A nanobody against an AP2 domain-containing protein

We start with a nanobody modelled against a mostly helical, largely acidic face of an AP2 domain-containing protein from Eubacteriales. Everything said here about structures and binding comes from computation, not measurement.

The target: MQKKNRESVHDRLHIVDGICVEWLKYRKKRSDSSSGFRGVYKTKRGKYRVTIGFKKMRYQLGTYDTFEEAIDARMKAEVVLHDRFLNAYEKWQEKEKQDPQWAKENPLFFNVHYENGQFDIETNM

The starting nanobody: EVQLVESGGGVVQPGGSLRLSCAASGFTISDYSQYWYRQAAGIERELIAAIASVDRKRYVDSVKGRFTISRDNSENTMYLQMNSLRAEDTGLYYCATLILLSSGSRRTYWGQGTLVTVSS

Computed backbone of the complex, before any changes:
Amino acid sequence: MQKKNRESVHDRLHIVDGICVEWLKYRKKRSDSSSGFRGVYKTKRGKYRVTIGFKKMRYQLGTYDTFEEAIDARMKAEVVLHDRFLNAYEKWQEKEKQDPQWAKENPLFFNVHYENGQFDIETNM
Amino acid sequence: EVQLVESGGGVVQPGGSLRLSCAASGFTISDYSQYWYRQAAGIERELIAAIASVDRKRYVDSVKGRFTISRDNSENTMYLQMNSLRAEDTGLYYCATLILLSSGSRRTYWGQGTLVTVSS
Repeated sequence: MQKKNRESVHDRLHIVDGICVEWLKYRKKRSDSSSGFRGVYKTKRGKYRVTIGFKKMRYQLGTYDTFEEAIDARMKAEVVLHDRFLNAYEKWQEKEKQDPQWAKENPLFFNVHYENGQFDIETNM
Repeated sequence: EVQLVESGGGVVQPGGSLRLSCAASGFTISDYSQYWYRQAAGIERELIAAIASVDRKRYVDSVKGRFTISRDNSENTMYLQMNSLRAEDTGLYYCATLILLSSGSRRTYWGQGTLVTVSS
């Protein structure tokens, strides 16, 4: 791979419905988690608190007895939220390529509601 | 009835490679999350890699770029490809899975471990 940052999508940031697509795809190494994994924090009582960020919101995903449960919760949230957004963006982008006027009339939206430990996603894709 | 059996450990020189296997029975690996841990003598077991759902993978910084977790669903087997091995990678390697039981409880199942020794 040549200098990836100079010749790829990395040279152009795409902000779509308030989300930087590149940051979701190419997440930086984490450096600030007490457990060693992004979004998973060890508590004083030896449990694991889990969060996830999206659209300037930080969601509290719960506190878990084991590291395995915490990592699982984080990875599942990443699929439901981050990966689903990227999939919606890719589908929208394909339609935009085929019909730019449709895309102007139908901008991508991806609205997140989080209640009782569940994400409810409203999107046109 | 859930079983995990590791294999592929051995003695290897620094800079070498090994591929660990974890054969699963009693469940379908793609339905659940799987984990690789390692443990050096006398210290706590360390989570080094995790896989959940197709293609969602996580690694600890010390192995990122050198180790790759993967699965072969047709063989119900998961793997850890270890490249550029170092002396500090020496230890007992375990695979584990987190299963949702019919009772609604969750339980972690462990393999027996396979030994990796990195030495001249």

Numbering is sequential along each chain, without an antibody scheme. The nanobody's Tyr35 and Tyr37 hold target Glu68, and its Ser33 hydrogen-bonds to target Asp72. Further along that helix, CDR2 covers target Met75 and pairs two arginines with target Glu78. This design is our first template, and any mutant that improves on the template replaces it.

Mutant 1. With L100T installed, the nanobody is predicted to be a better binder. This CDR3 position makes no steady contact with the target as either leucine or threonine, so the contacts don't explain the gain. We carry L100T forward.

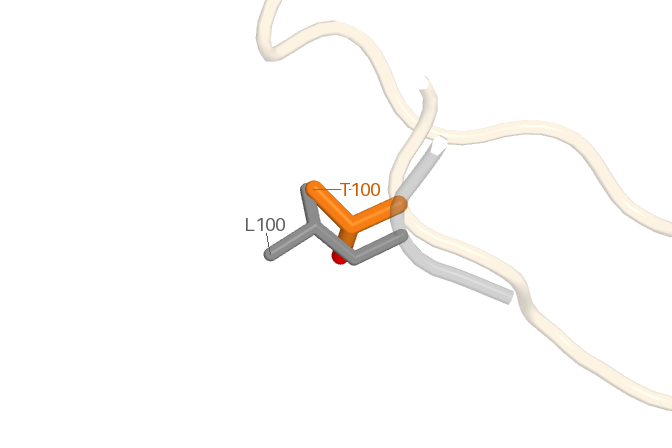
L100T, with the old side chain gray and the new one orange; target residues, blue in these close-ups, are too distant to appear here. Only one of the repeated predictions is pictured each time, with dashes for its possible hydrogen bonds; the description keeps to bonds found in a majority of the models.

Mutant 2. In the R56Y/L98R mutant, predicted recognition of the target is far poorer. In the template, Arg56 of CDR2 forms salt bridges with target Glu78 and Asp83, while Leu98 of CDR3 rests against target Glu68, Glu69 and Asp72. Tyrosine cannot make those bridges, but the mutant has no reliable placement, and we can't divide the blame. The template stays.

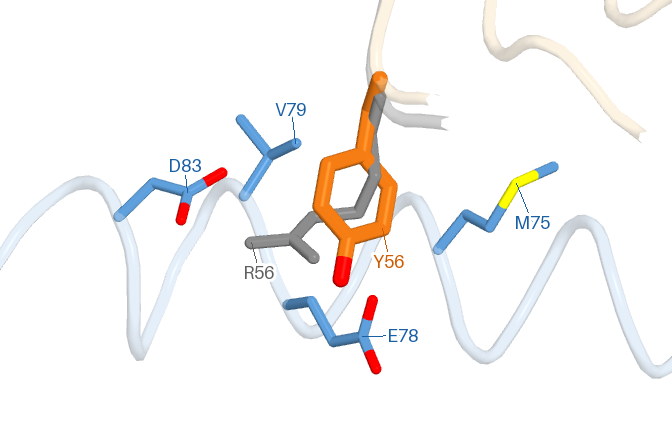
R56Y, laid onto the template's pose, beside target Met75, Glu78, Val79 and Asp83.

Mutant 3. Next is S53W/R56K, whose computed binding is on par with the template's. In CDR2, Ser53 only grazes target Lys76, whereas tryptophan lies against it. Lys56 keeps arginine's two salt bridges and its contacts with target Met75, Glu78 and Val79. The pair brings no net gain, and we keep neither mutation.

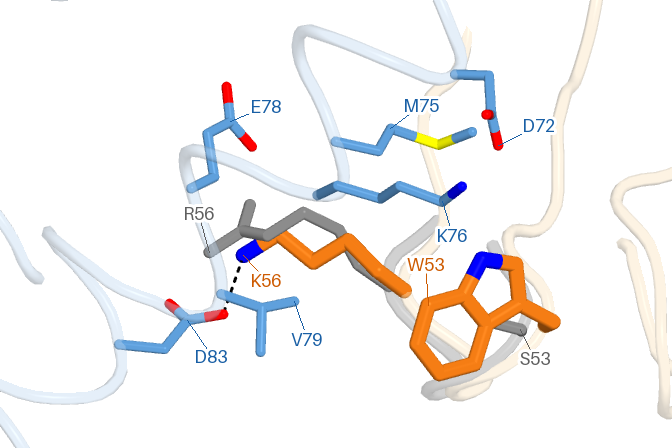
S53W/R56K among target residues including Met75, Lys76, Glu78 and Asp83.

Mutant 4. In the predictions, Y35K/A50T appears to compromise binding severely. Tyr35 of CDR1 hydrogen-bonds to the backbone of target Glu68 and leans on target Ile71, while Ala50 of CDR2 meets target Met75. Losing the ring or crowding the methionine could each be costly, but no trustworthy complex emerges to tell us. We discard both.

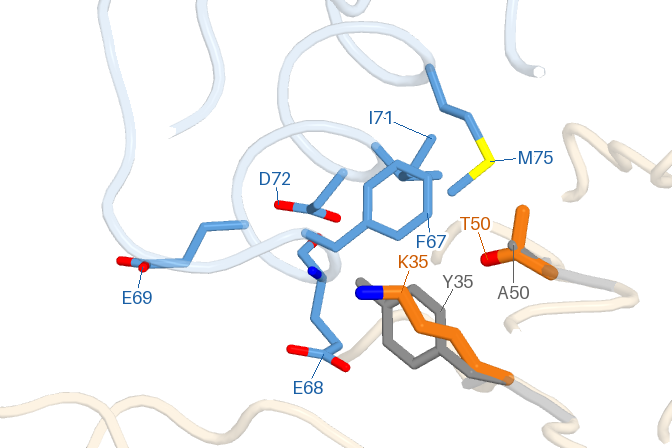
Y35K/A50T, superimposed on the template's pose, near target Glu68, Ile71, Asp72 and Met75.

Mutant 5. Given R56I/R106Y, modelled binding drops sharply. Two positive charges go at once: Arg56, paired with target Glu78 and Asp83, and Arg106 of CDR3, paired in this template with target Glu69 and Asp72. Neutral replacements plausibly suit this acidic surface poorly, although the mutant's position is too uncertain to inspect. The template stands.

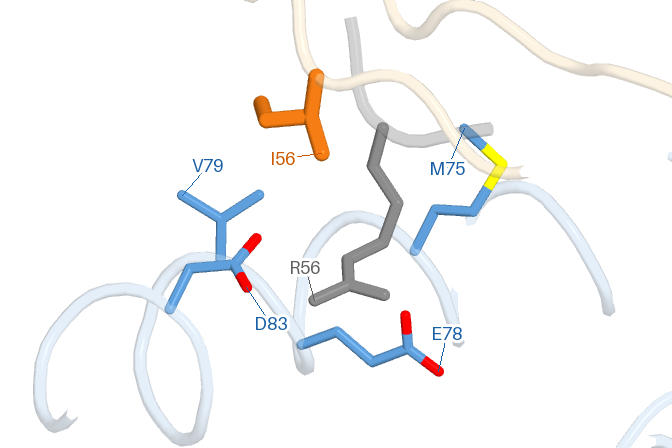
R56I with target Met75, Glu78, Val79 and Asp83.

Mutant 6. The nanobody bearing R58Q is expected to stick to the target better than the template does. Arg58 of CDR2 makes a salt bridge with target Glu78, but also sits near the positive target Arg74. Glutamine still nestles against target Phe37 and Met75, and now hydrogen-bonds to Glu78. Relief from repulsion may outweigh the lost bridge. R58Q joins the template.

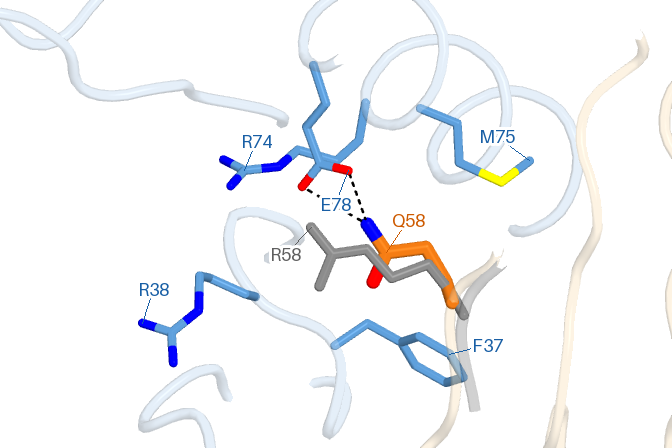
R58Q with target Phe37, Arg74, Met75 and Glu78.

Mutant 7. With R56K/Q58D in place, we again have a superior binder by prediction. Lys56 preserves the contacts of arginine. Asp58 stays against target Phe37 and Met75 but gives up the hydrogen bond to Glu78, and the nanobody's Val54 eases off target Val79. A negative charge may suit the neighborhood of target Arg74, yet no new contact explains the gain, and neither mutation can claim it alone. Both go forward.

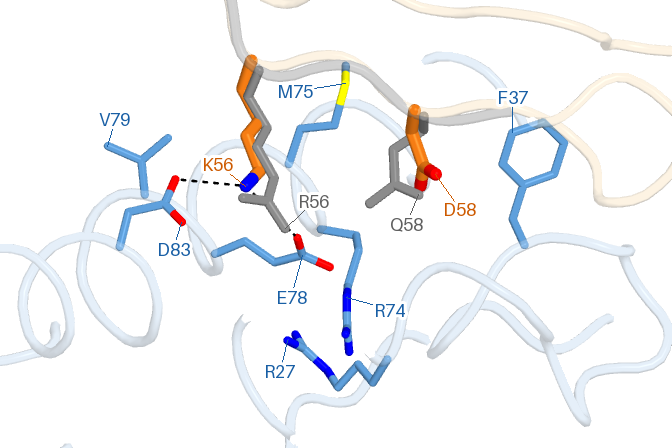
R56K/Q58D with target Phe37, Arg74, Met75, Glu78, Val79 and Asp83.

Mutant 8. In the A52R mutant, computed recognition is much poorer. Ala52 of CDR2 sits directly against target Met75, and with arginine there the nanobody finds no dependable orientation. Probably a long, charged side chain cannot fit where a methyl group does. We keep alanine.

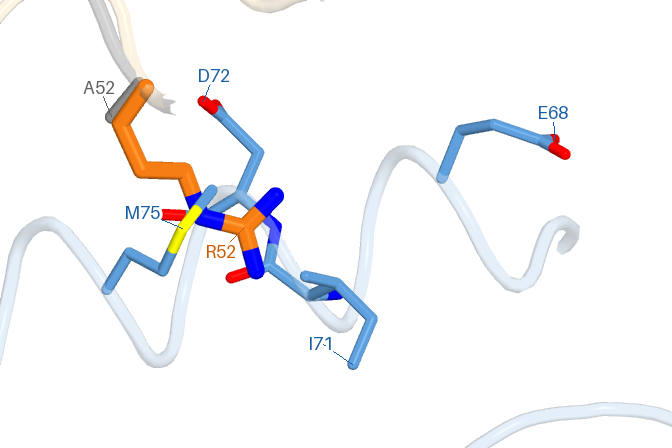
A52R, overlaid on the template's pose, with target Glu68, Ile71, Asp72 and Met75.

Mutant 9. Now consider K56R/R106Q, whose predicted binding is weaker than the template's. Arg56 makes the same contacts as lysine. Gln106 still touches target Glu69 but loses the salt bridges to Glu69 and Asp72. That loss is a plausible cause, though the two mutations aren't separated here. Neither is kept.

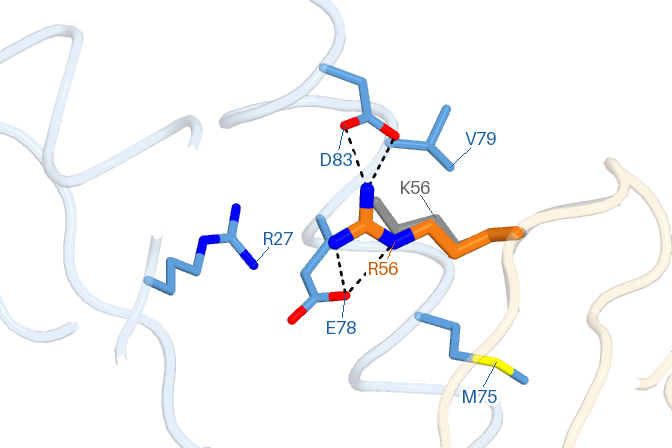
K56R with target Arg27, Met75, Glu78, Val79 and Asp83.

Mutant 10. By computation, R106W appears to weaken binding greatly. Tryptophan also retains contact with target Glu69 without either salt bridge, and the whole nanobody shifts. Its Asp58 gains a bridge to target Arg38, but framework residues Tyr37, Leu47 and Val60 lose their packing against target Glu68, Ile71 and Gly36, respectively. This single mutation suggests that Arg106 anchors the complex, and arginine stays.

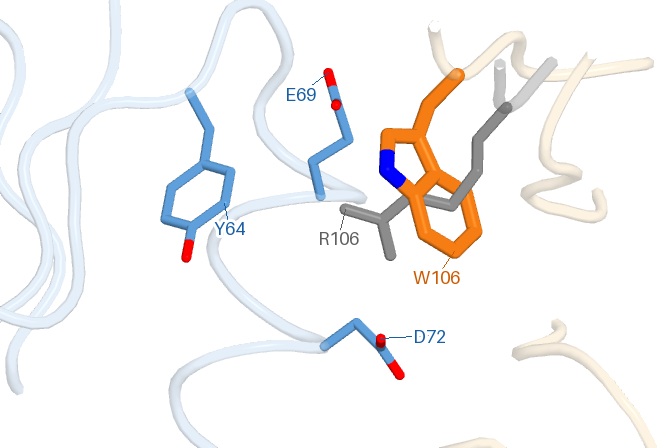
R106W with target Tyr64, Glu69 and Asp72.

Mutant 11. Given I51V, modelled binding stays about level. Either side chain at this CDR2 position only brushes target Met75, which may be why trimming it matters little. Elsewhere the nanobody's Asp58 gains a salt bridge to target Lys29, while its Asp61 stops packing against target Arg30 and Ser31. The template is unchanged.

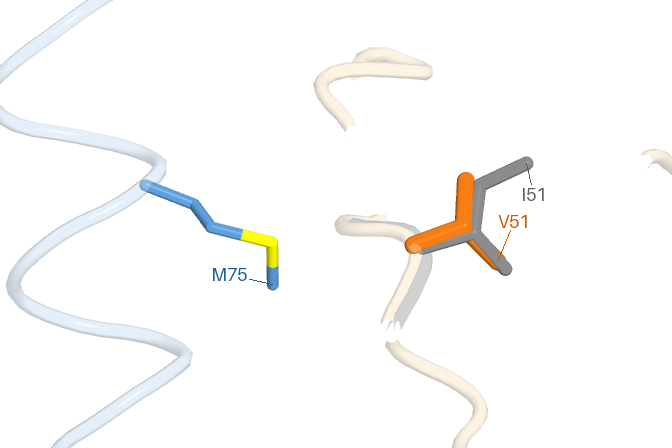
I51V beside target Met75.

Mutant 12. The nanobody bearing Y59Q/T108R is predicted to hold the target far less well than the template. Position 59 in CDR2 remains marginal to the interface. In CDR3, Arg108 replaces threonine's hydrogen bond and packing at target Glu68 with a salt bridge. Meanwhile the nanobody's Tyr35 loses its hydrogen bond to that residue's backbone and its contact with target Ile71, and its Leu98 comes off Glu68. The new bridge seems not to repay this disruption, and we drop the pair.

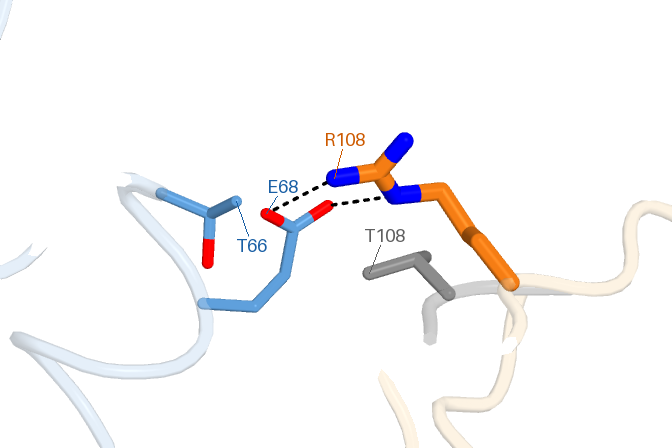
T108R with target Thr66 and Glu68.

Mutant 13. With V54D/K56R installed in CDR2, we expect a markedly inferior binder. Position 54 hardly reaches target Val79, before or after. Arg56 keeps both salt bridges, but no longer packs against target Glu78 and Val79, and lies near the positive target Arg27. Either this arrangement or the added acid near an acidic surface might be responsible. We keep neither.

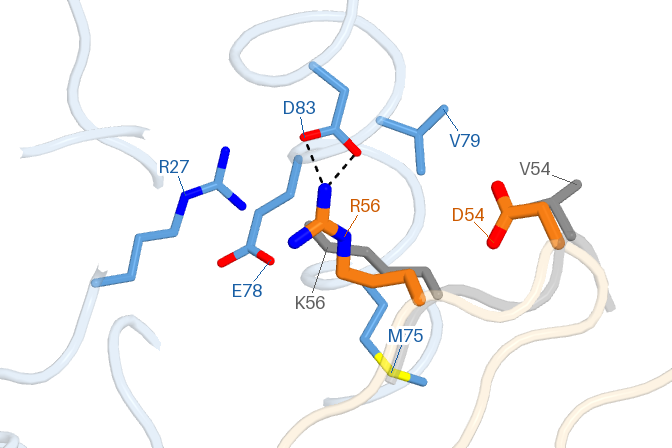
V54D/K56R with target Arg27, Met75, Glu78, Val79 and Asp83.

Mutant 14. In the L98R mutant, predicted recognition is poorer. Leucine spans target Glu68, Glu69 and Asp72, whereas arginine touches only Glu68 and forms no salt bridge. The nanobody's Tyr35 switches its hydrogen bond to target Asp72 and leaves Ile71, and its Thr108 loses the hydrogen bond to target Glu68. Shape apparently matters more than opposite charge here, and leucine stays.

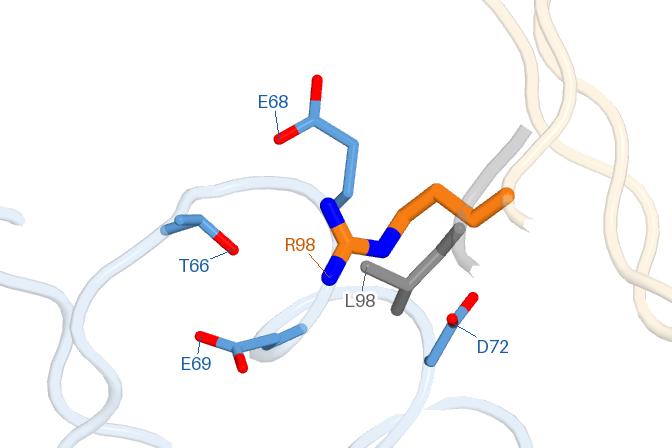
L98R with target Thr66, Glu68, Glu69 and Asp72.

Mutant 15. For L98N, computed binding is weaker than the template's. Asparagine scarcely reaches target Glu68. The nanobody's Tyr35 makes the same switch, and both it and Leu47 lose target Ile71. Like arginine, this small polar residue seems unable to replace leucine's packing, so we leave it out.

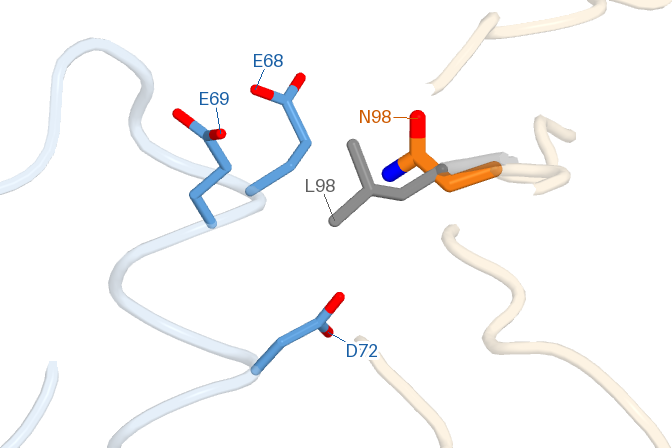
L98N with target Glu68, Glu69 and Asp72.

The best design overall is therefore mutant 7, carrying R56K/R58D/L100T relative to the start. It is predicted to bind far better than the starting nanobody, with a confidently modelled interface.

Its sequence: EVQLVESGGGVVQPGGSLRLSCAASGFTISDYSQYWYRQAAGIERELIAAIASVDKKDYVDSVKGRFTISRDNSENTMYLQMNSLRAEDTGLYYCATLITLSSGSRRTYWGQGTLVTVSS

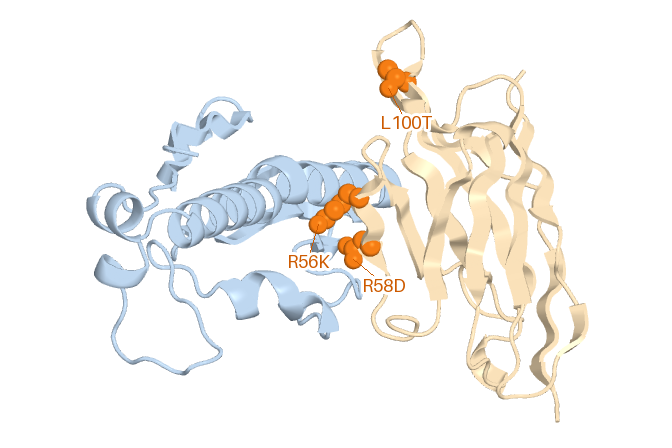
The final complex, with the target pale blue, the nanobody pale orange and the R56K/R58D/L100T side chains as orange spheres.

So what does this target want? The predictions favor positive charge at two particular nanobody positions: Lys56 facing target Glu78 and Asp83, where arginine makes the same bridges, and Arg106 facing target Glu69 and Asp72. Around target Glu68, they favor keeping the hydrogen bonds of Tyr35, Tyr37 and Thr108, alongside the nonpolar Leu98. Over target Met75, the favored design has small alanines at 50 and 52, and a neutral or acidic residue at 58, while its Leu47 and Val60 cover target Phe37. Threonine at 100 is preferred for reasons the contacts don't reveal. Above all, the predictions argue against adding arginine simply because the surface is acidic: at nanobody positions 52, 58 and 98, local fit and neighboring charges appear to count for more.